Designing an antibody Fv against FosB

This site on metallothiol transferase FosB from Shouchella clausii poses a problem of mixed chemistry. Acidic and basic side chains sit close together on helices, flanked by loops with accessible backbone and a few hydrophobic groups. A binder has to compensate the charges it strips of water while fitting the nonpolar surface between them. All structures and binding effects described here are inferred by computation rather than observed.

The target sequence is: MVNGINHMTFSVSNMDKAVSFYKHVFMEAPLVLGEKTAYFTIGGTWLALNLQPDIDRKEIRQSYTHIAFSIEESQLDAFYTRLLEAGADILPGRKRQVETEGKSIYFRDPDGHLLEVHTGTLAERLAHYEKTAPDMLVNIDEQNKK

The starting Fv is: VH: QVQLQESGPGLVKPSETLSLTCTVSGFSVSDYDWHWVRQAPGKGLEWLGVIFDNGGTNYNTPFTSRLTISVDTSKNQFSLKLSSVTAADTAVYYCARFSEVSAHHWGQGTLVTVSS VL: EIVLTQSPDFQSVTPKEKVTITCRASQSVGNDLHWYQQKPDQSPKLLIKHTKILASGIPSRFSGSGSGTDFTLTINSLEAEDAATYYCQQDRGFRVTFGQGTKLEIK

In silico complex, binder last:
């Protein structure tokens, strides 16, 4: 039926600033680059940036809706450094048990879109919840079929 | 039309502070990242640093202790201060904007000579 | 720090010949490699951005190629006005470096 995420589209207010951010933070070159549109491959997924300069972004900056990308733990410090260099809004993370839930960095892009890089996997999360959340349905067998 | 224009003293004494200003027209200084680059006579281009639209800076490593880049939004300008200059700091200084999606912009350059 | 090394440092060439200038990066810059032309007493002028994209108004005799660490600027059928110094530039990581330059002279 559905085979995966085809692409993600982000509305950006300043194409030059947005392209500089995604190029630097994710160390990717744009595949398409124009004044109103840019395409990247980020973590193997097509990310489209579309220029929309005249919208209010306060609600975007308040929302918990976000995209999380996978990252190896050994790359977190370098990624954090690139976020600092880009002037990203880096959010405080919640406390987690690193060995069972993984580590994350939450940040916002120049237009307020919430993003995450995360070291954990769904399988690890399911195993953790199976031990610690007896009132919750945890279906390990369905994950293992993948 | 976007224009960048450097201004400041052409002669600076050793050990003093070199101070230059770049006046920006056609763009708001608040909306972009701005660079300083220099070129000693007969030599290549040397990047000094950048100031981002959020006020953060990145300086080339040899200049970290001596270089300050700042923005004055009321005058639509950004500035360079390089302290403790020597004859090795004699160069043409350029302000610049490097664009991902459009043209790059360079000032005309201004020669600063460090001499007694 | 990413170091860019150009080759050759200088070259004297005859009009209408093909010229090749190389730039090698000390680590991968992806496609974030740009080429500039600078004539005496002038500001640098962008020729090529992102490895191979010709800047507006630049003649089609200029082209760029490469990726990662090895990049080439090519001038097909050199003209007298192409006498200049050429620099490669990278801007990966919000830090900029330039190659040492390649001076072309026309005989």
């Amino acid at each position: 039926m559905v085979n995966g995420i085809n692409h993600m589209t982000f509305s950006v207010s300043n194409m030059d600033k947005a392209v500089s951010f995604y190029k630097h933070v994710f160390m990717e070159a744009p595949l398409v680059l124009g004044e109103k549109t840019a395409y990247f491959t980020i973590g193997g997924t097509w990310l489209a940036l579309n220029l929309q300069p005249d919208i209010d972004r306060k609600e975007i900056r308040q929302s918990y809706t976000h995209i999380a990308f996978s990252i190896e733990e050994s790359q977190l410090d370098a990624f954090y450094t690139r976020l600092l260099e880009a002037g990203a809004d880096i959010l405080p993370g919640r406390k987690r048990q690193v060995e069972t839930e993984g580590k994350s960095i939450y940040f916002r892009d120049p237009d307020g879109h919430l993003l995450e890089v995360h070291t954990g996997t769904l399988a690890e999360r399911l195993a953790h919840y199976e031990k610690t959340a007896p009132d919750m349905l945890v279906n390990i067998d369905e994950q293992n079929k993948k | 039309q976007v224009q960048l224009q450097e201004s400041g003293p052409g002669l600076v004494k050793p050990s003093e502070t070199l101070s230059l200003t770049c006046t920006v027209s056609g763009f708001s200084v608040s909306d972009y990242d701005w660079h300083w680059v220099r070129q000693a006579p007969g030599k290549g281009l040397e990047w000094l640093g950048v100031i981002f639209d959020n006020g953060g800076t990145n300086y080339n490593t040899p200049f970290t202790s001596r270089l300050t880049i700042s923005v004055d939004t009321s005058k639509n300008q950004f500035s360079l201060k390089l302290s403790s200059v020597t004859a090795a700091d004699t160069a043409v200084y350029y302000c610049a904007r490097f664009s991902e999606v459009s043209a790059h912009h360079w000032g005309q350059g201004t020669l600063v000579t460090v001499s007694s | 720090e990413i170091v860019l090394t150009q080759s050759p440092d200088f070259q004297s060439v005859t009009p209408k010949e093909k010229v090749t200038i190389t730039c090698r990066a000390s680590q991968s810059v992806g496609n974030d490699l740009h080429w500039y032309q600078q004539k005496p007493d002038q500001s640098p002028k962008l020729l090529i951005k992102h490895t191979k994209i010709l800047a507006s108004g630049i003649p089609s005799r200029f082209s760029g190629s490469g990726s990662g660490t090895d990049f080439t600027l090519t001038i097909n059928s050199l003209e007298a006005e192409d006498a200049a110094t050429y620099y490669c530039q990278q801007d990966r990581g919000f830090r900029v470096t330039f190659g040492q330059g390649t001076k072309l002279e026309i005989k």

Binder residues carry HC for the heavy chain or LC for the light chain, and residues without a prefix belong to FosB. Numbering runs sequentially along each chain and follows no antibody scheme.

In the starting model, HC R97 pairs with D16, HC D33 and HC D53 with K17, and HC E100, LC D32 and LC D91 with K23. Each candidate is built on the parent sequence, meaning the best design so far, and compared with it.

1. Grafting LC G30K, LC R92A and LC F94L onto the starting sequence is predicted to improve its grip on FosB. In CDR-L1, the lysine lies against A29 and hydrogen-bonds to the M27 backbone, where glycine has no steady contact. In CDR-L3, the alanine gives up the arginine's own bond to that backbone, and the leucine keeps H24 and A86 while exchanging S20 for E85. The job of holding M27 seems to pass between loops, though no swap can be credited alone. All three are carried forward.

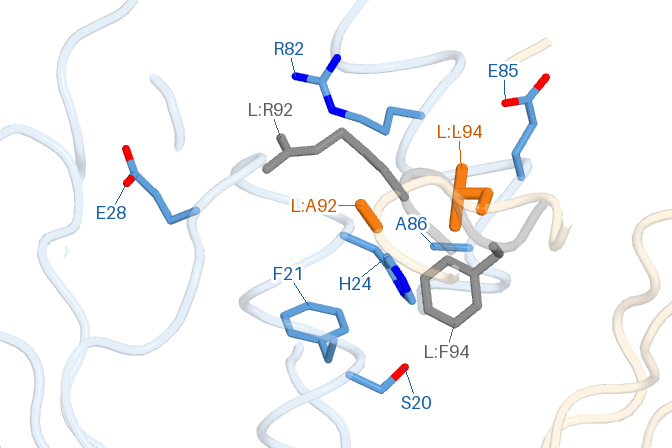
LC F94L and LC R92A near S20, H24, E85 and A86, with old side chains in gray, new ones in orange and target residues in blue. The close-ups each come from a single predicted structure, whose polar contacts are dashed; the discussion ignores those that don't recur across predictions.

2. The HC E100S variant's predicted grip is far looser than before. In the parent sequence, this CDR-H3 glutamate bonds to D16 through its backbone, lies along V19 and S20, and forms a salt bridge with K23. Serine has neither the reach nor the charge, a plausible cause of the loss, but the variant cannot be placed reliably enough to read its contacts. The glutamate stays.

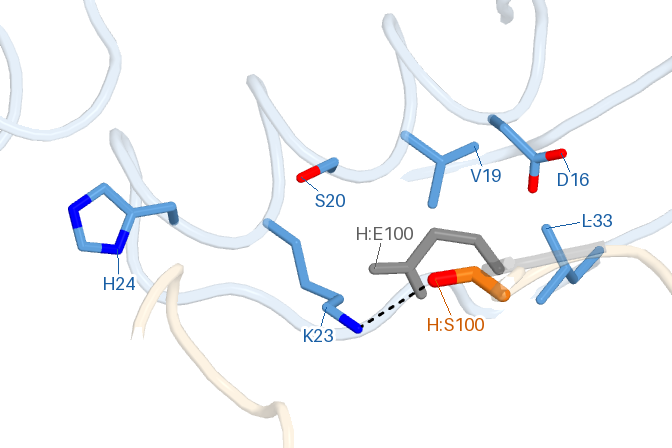
HC E100S beside target residues D16, V19, S20 and K23.

3. With HC S102G and LC D32M, the candidate is expected to bind about as strongly as the parent sequence. HC position 102 only grazes D16 as either residue. The methionine surrenders the aspartate's salt bridge to K23, but still rests against that lysine and extends to M27 and E28. Added packing may offset the lost charge pair, although the swaps are not separated here. Neither is kept.

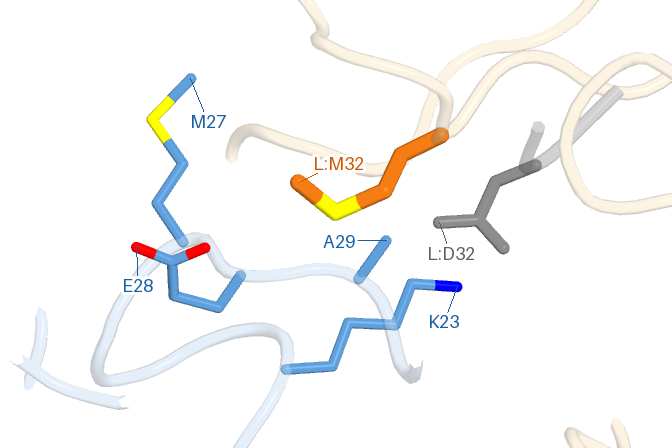
LC D32M among target residues K23, M27, E28 and A29.

4. All told, the variant with LC D32M and LC I53M binds more strongly in the prediction. LC M32 again trades the salt bridge for contact across K23, M27 and E28. In CDR-L2, LC M53 reaches the strand residue L33, whereas isoleucine makes no lasting contact. A flexible, nonpolar side chain suits a leucine partner, and comparison with candidate 3 points toward LC I53M without isolating it. Both methionines enter the parent sequence.

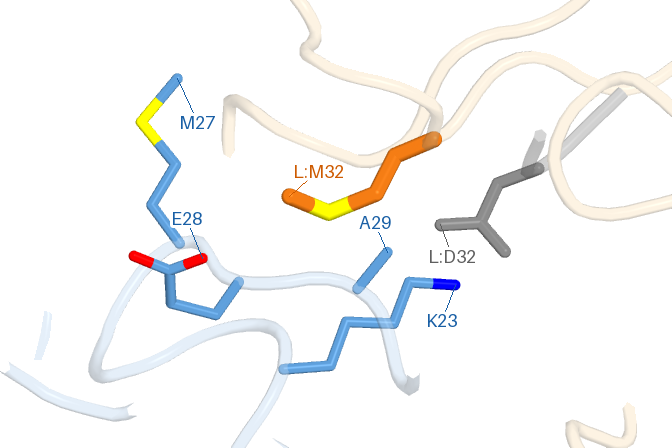
LC D32M with K23 and the target loop from M27 to A29.

5. Adding HC N58K, HC S99R and LC M53W leaves the modelled grip essentially unchanged. The lysine adds a salt bridge to existing contact with E85, the arginine replaces a hydrogen bond to D16 with a salt bridge, and the tryptophan spreads from L33 over P30, L31 and V32. However, HC R97 loses its own bridge to D16, and HC V101 stops packing there. The new arginine may simply displace an existing partner. The parent sequence stands.

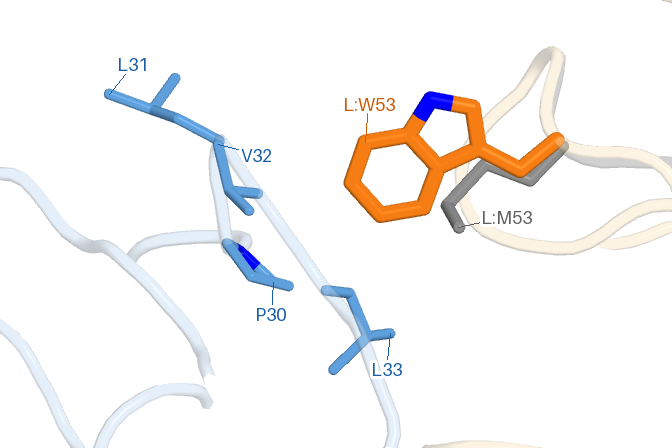
LC M53W alongside target residues P30, L31, V32 and L33.

6. With LC M32F and LC L94F, the computed grip is no tighter or looser than before. LC F32 adds H24 and A29 to the methionine's contacts, while LC F94 retains H24, E85 and A86 but lets go of R82. Meanwhile HC F52 comes away from E85 and A86, so the rings may gain surface at the heavy chain's expense. Neither swap is adopted.

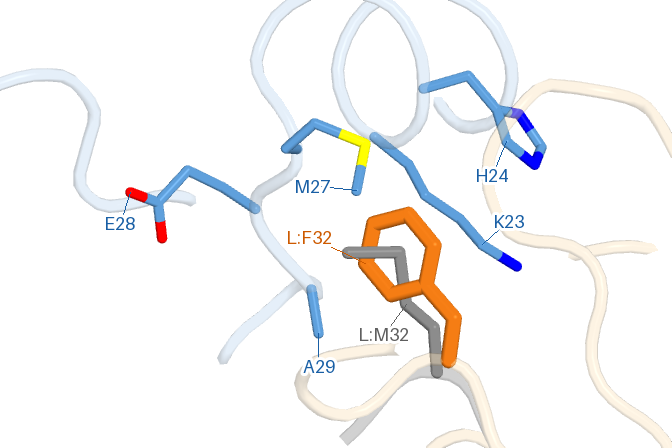
LC M32F with target residues K23, H24, M27, E28 and A29.

7. The HC F52W candidate is predicted to bind slightly less strongly than the parent sequence. This CDR-H2 phenylalanine covers E85, A86 and G87, where a helix runs into a loop. Tryptophan replaces that packing with a hydrogen bond to the E85 backbone, and LC L94 loses touch with A86. The smaller ring appears to fit the helix end a little better, and it is retained.

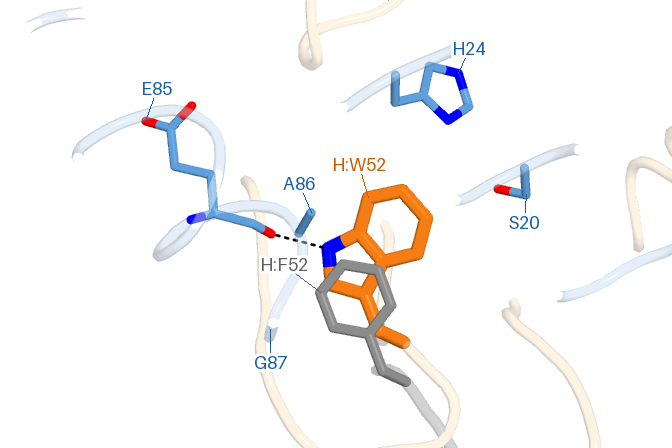
HC F52W near target residues E85, A86 and G87.

8. On balance, the HC G56K variant is computed to bind more strongly. Glycine at this CDR-H2 position has no stable contact, whereas lysine lies over G87 and hydrogen-bonds to the A88 backbone. Contacts also appear between HC D31 and N14, HC Y32 and D16, and LC K30 and M27. The new lysine forms no salt bridge, so its benefit probably comes from reaching the loop backbone with a donor. It joins the parent sequence.

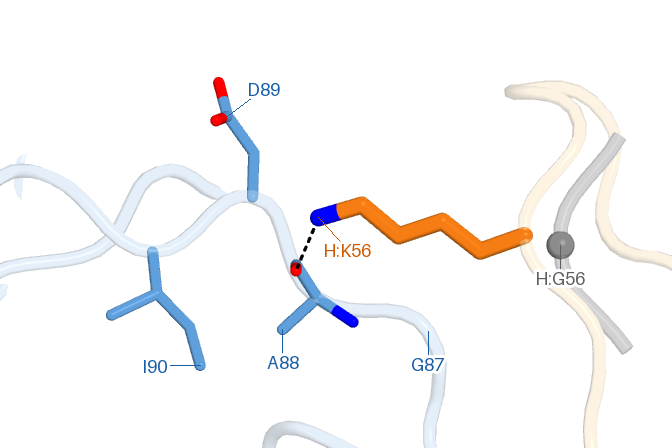
HC G56K beside the target loop from G87 to I90.

9. Putting LC R95H into the parent sequence slightly loosens its predicted grip. The CDR-L3 arginine forms a salt bridge with E85, which the shorter, mostly neutral histidine hardly reaches. HC N58 picks up a hydrogen bond to E85, perhaps cushioning the loss. The arginine remains.

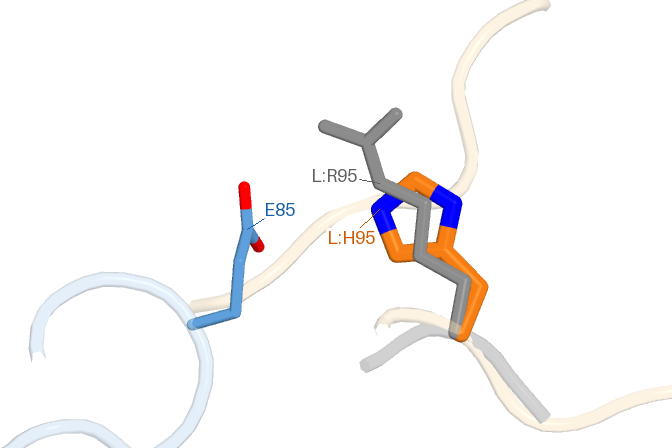
LC R95H opposite target residue E85.

10. With HC S99K, HC E100S and LC G93E, the modelled grip is far looser than before. The lysine turns a hydrogen bond to D16 into a salt bridge, and the new light-chain glutamate merely brushes R82 from a previously idle position. HC S100 holds on to D16 and V19 but lacks the glutamate's contacts with S20 and K23. That echoes candidate 2, although the other swaps may share the blame. None is kept.

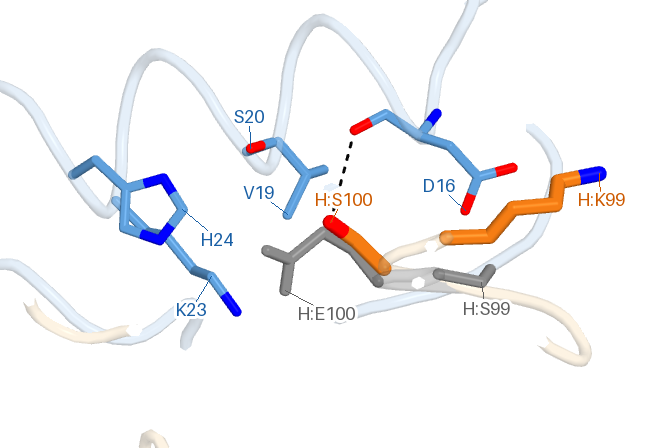
HC E100S and HC S99K along target residues D16, V19, S20 and K23.

11. Tested alone, LC M32F is expected to bind less strongly than the parent sequence. The ring keeps the methionine's contacts with K23, M27 and A29 and adds E28, so local contacts do not explain the decline. Farther off, HC K56 loses its bond to the A88 backbone and HC V101 leaves M15, suggesting that the rigid ring shifts how the Fv sits. Methionine stays.

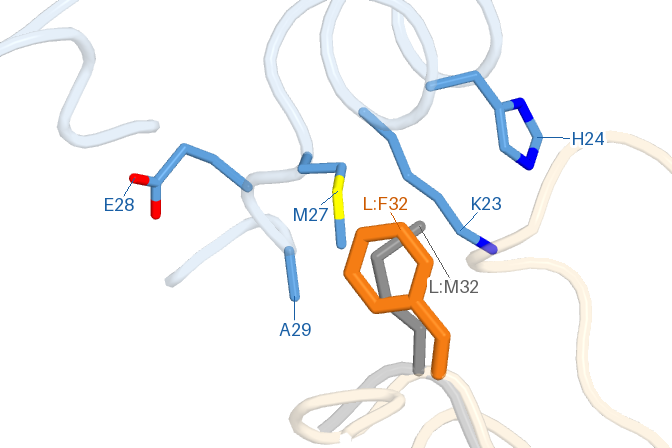
LC M32F against target residues K23, M27, E28 and A29.

12. Taken together, HC D53Q, HC N54L and HC V101S make predicted binding far weaker. Glutamine reduces the salt bridge with K17 to a hydrogen bond, and leucine cannot make the asparagine's bond to the G87 backbone. Serine still touches M15 and bonds to D16, but lacks the valine's contact with L33. A charge pair, a backbone bond and hydrophobic packing vanish at once, so the cost cannot be apportioned. All three swaps are dropped.

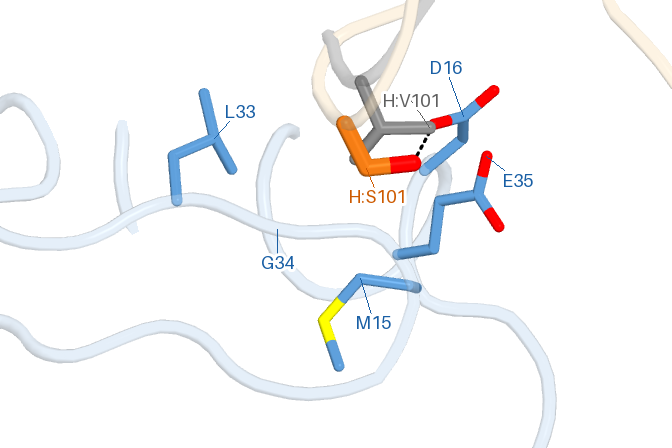
HC V101S near target residues M15, D16 and L33.

13. Grafting LC L94F onto the parent sequence loosens its computed grip. Leucine here rests on R82 and E85, and phenylalanine adds H24 and A86. Yet HC F52 loses A86, as in candidate 6, and CDR-H1 contacts with N14 and D16 disappear. The rings may compete for the same helix end. The contacts leave unexplained why LC L94F and LC M32F each hurt here but are neutral together on an earlier parent sequence. Leucine is retained.

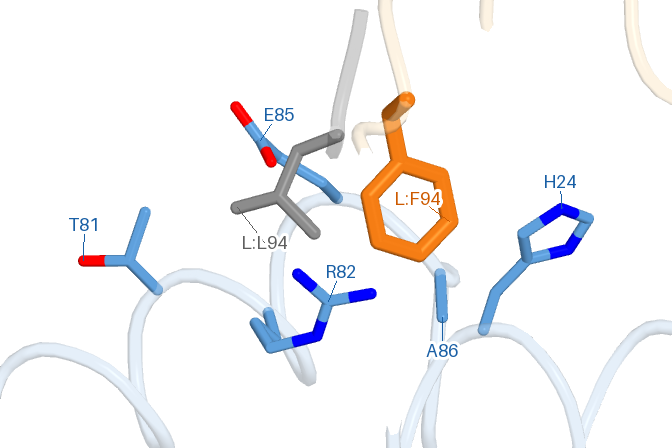
LC L94F among target residues H24, R82, E85 and A86.

14. The predicted grip of the variant with HC S99Y and LC D91H is far looser than before. In the parent sequence, HC S99 hydrogen-bonds to D16, while LC D91 pairs with K23 and bonds to H24. The candidate has no trustworthy modelled arrangement, so crowding by tyrosine and loss of the acid beside K23 are only possible explanations. Neither swap goes forward.

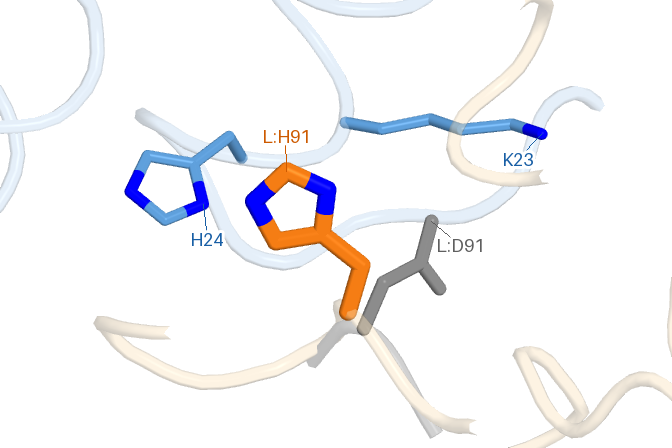
LC D91H beside target residues K23 and H24.

15. With LC K30Y and LC M32Q, the candidate is modelled to bind less strongly than the parent sequence. Tyrosine preserves the lysine's hold on M27 and touches A29, but forfeits a salt bridge with E28. Glutamine hydrogen-bonds to K23 while giving up the methionine's packing against M27 and A29. Either loss could matter on a loop that offers both charge and nonpolar surface. The parent sequence is unchanged.

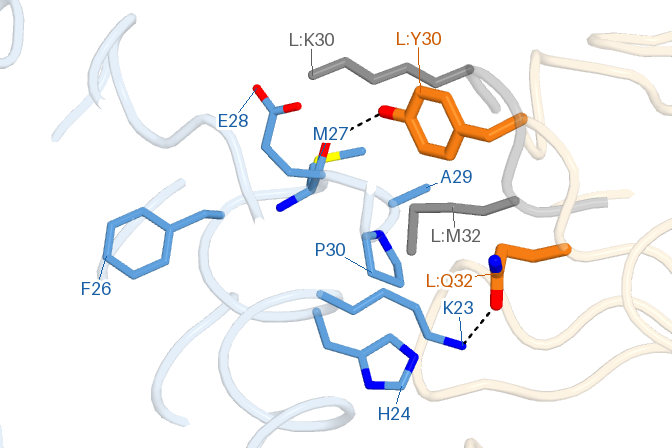
LC M32Q and LC K30Y with target residues K23, M27, E28 and A29.

16. Overall, the HC N58H variant is predicted to bind more weakly. Histidine keeps this CDR-H2 position's hydrogen bond to the E85 backbone but loses the asparagine's packing there. HC F52 also leaves A86, and CDR-H1 contacts with N14 and D16 lapse. The ring may be awkward to seat at this spot, and asparagine stays.

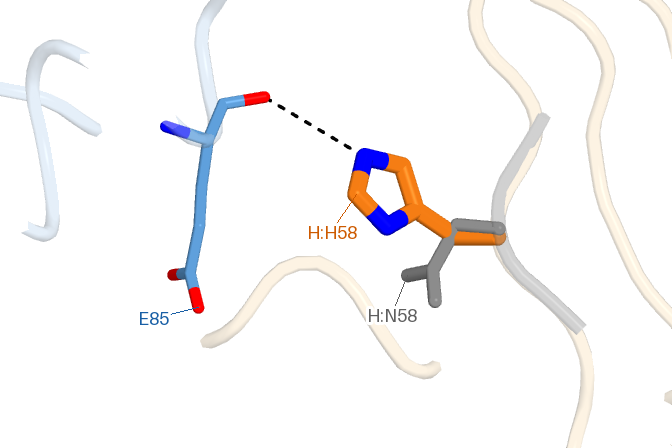
HC N58H at target residue E85, with the old binder laid onto the new pose.

17. Introducing HC D31Q, HC E100S and HC V101N greatly loosens the expected grip. The CDR-H1 glutamine keeps the backbone bond to N14, and the asparagine retains the valine's contacts with D16 and L33 but not M15. HC S100 manages a hydrogen bond to K23, without the salt bridge or the packing along V19 and S20. Given candidate 2, the missing glutamate is the likeliest cause. None of these swaps is kept.

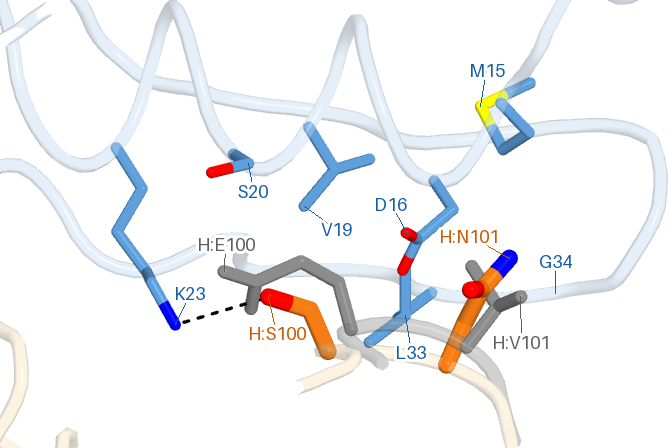
HC E100S and HC V101N near target residues M15, D16, V19, S20, K23 and L33.

The best design is candidate 8, which is predicted to bind far more strongly than the start and has a confidently modelled interface. It carries HC G56K together with LC G30K, LC D32M, LC I53M, LC R92A and LC F94L.

Its sequence is: VH: QVQLQESGPGLVKPSETLSLTCTVSGFSVSDYDWHWVRQAPGKGLEWLGVIFDNGKTNYNTPFTSRLTISVDTSKNQFSLKLSSVTAADTAVYYCARFSEVSAHHWGQGTLVTVSS VL: EIVLTQSPDFQSVTPKEKVTITCRASQSVKNMLHWYQQKPDQSPKLLIKHTKMLASGIPSRFSGSGSGTDFTLTINSLEAEDAATYYCQQDAGLRVTFGQGTKLEIK

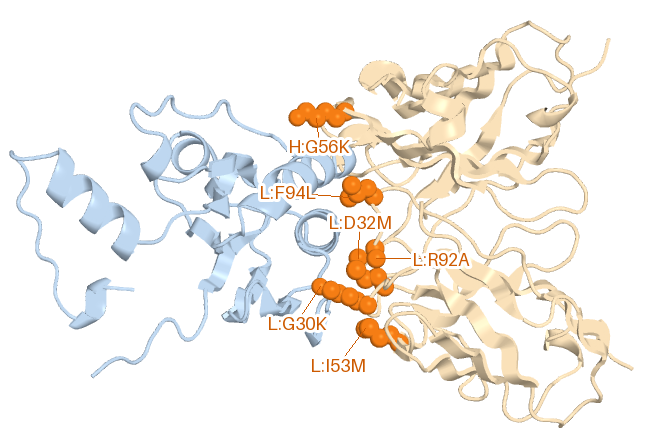
The whole final complex, with FosB in pale blue, the Fv in pale orange and side chains that differ from the start as orange spheres.

The predictions favor a binder that matches the charges along the helix bearing D16, K17 and K23. The clearest requirement is HC E100, an acid long enough to lie across V19 and S20 and reach K23. Acids at LC 91 and HC 53 meet K23 and K17, and nonpolar HC V101 spans M15 and L33, though the evidence for these comes from combined swaps. D16 is already served by HC R97 and HC S99, and candidates with another base at HC 99 show no predicted gain.

Around that center, the models favor long, flexible side chains: lysines at HC 56 and LC 30 to reach loop backbone, and methionines at LC 32 and LC 53 to cover M27 and L33. Of these gains, only that of HC K56 is isolated. Near E85 they prefer phenylalanine at HC 52, asparagine at HC 58, leucine at LC 94 and arginine at LC 95. They argue against removing the central acids and against adding ring bulk at LC 32, LC 94 or HC 52, where a new local contact tends to come with losses elsewhere.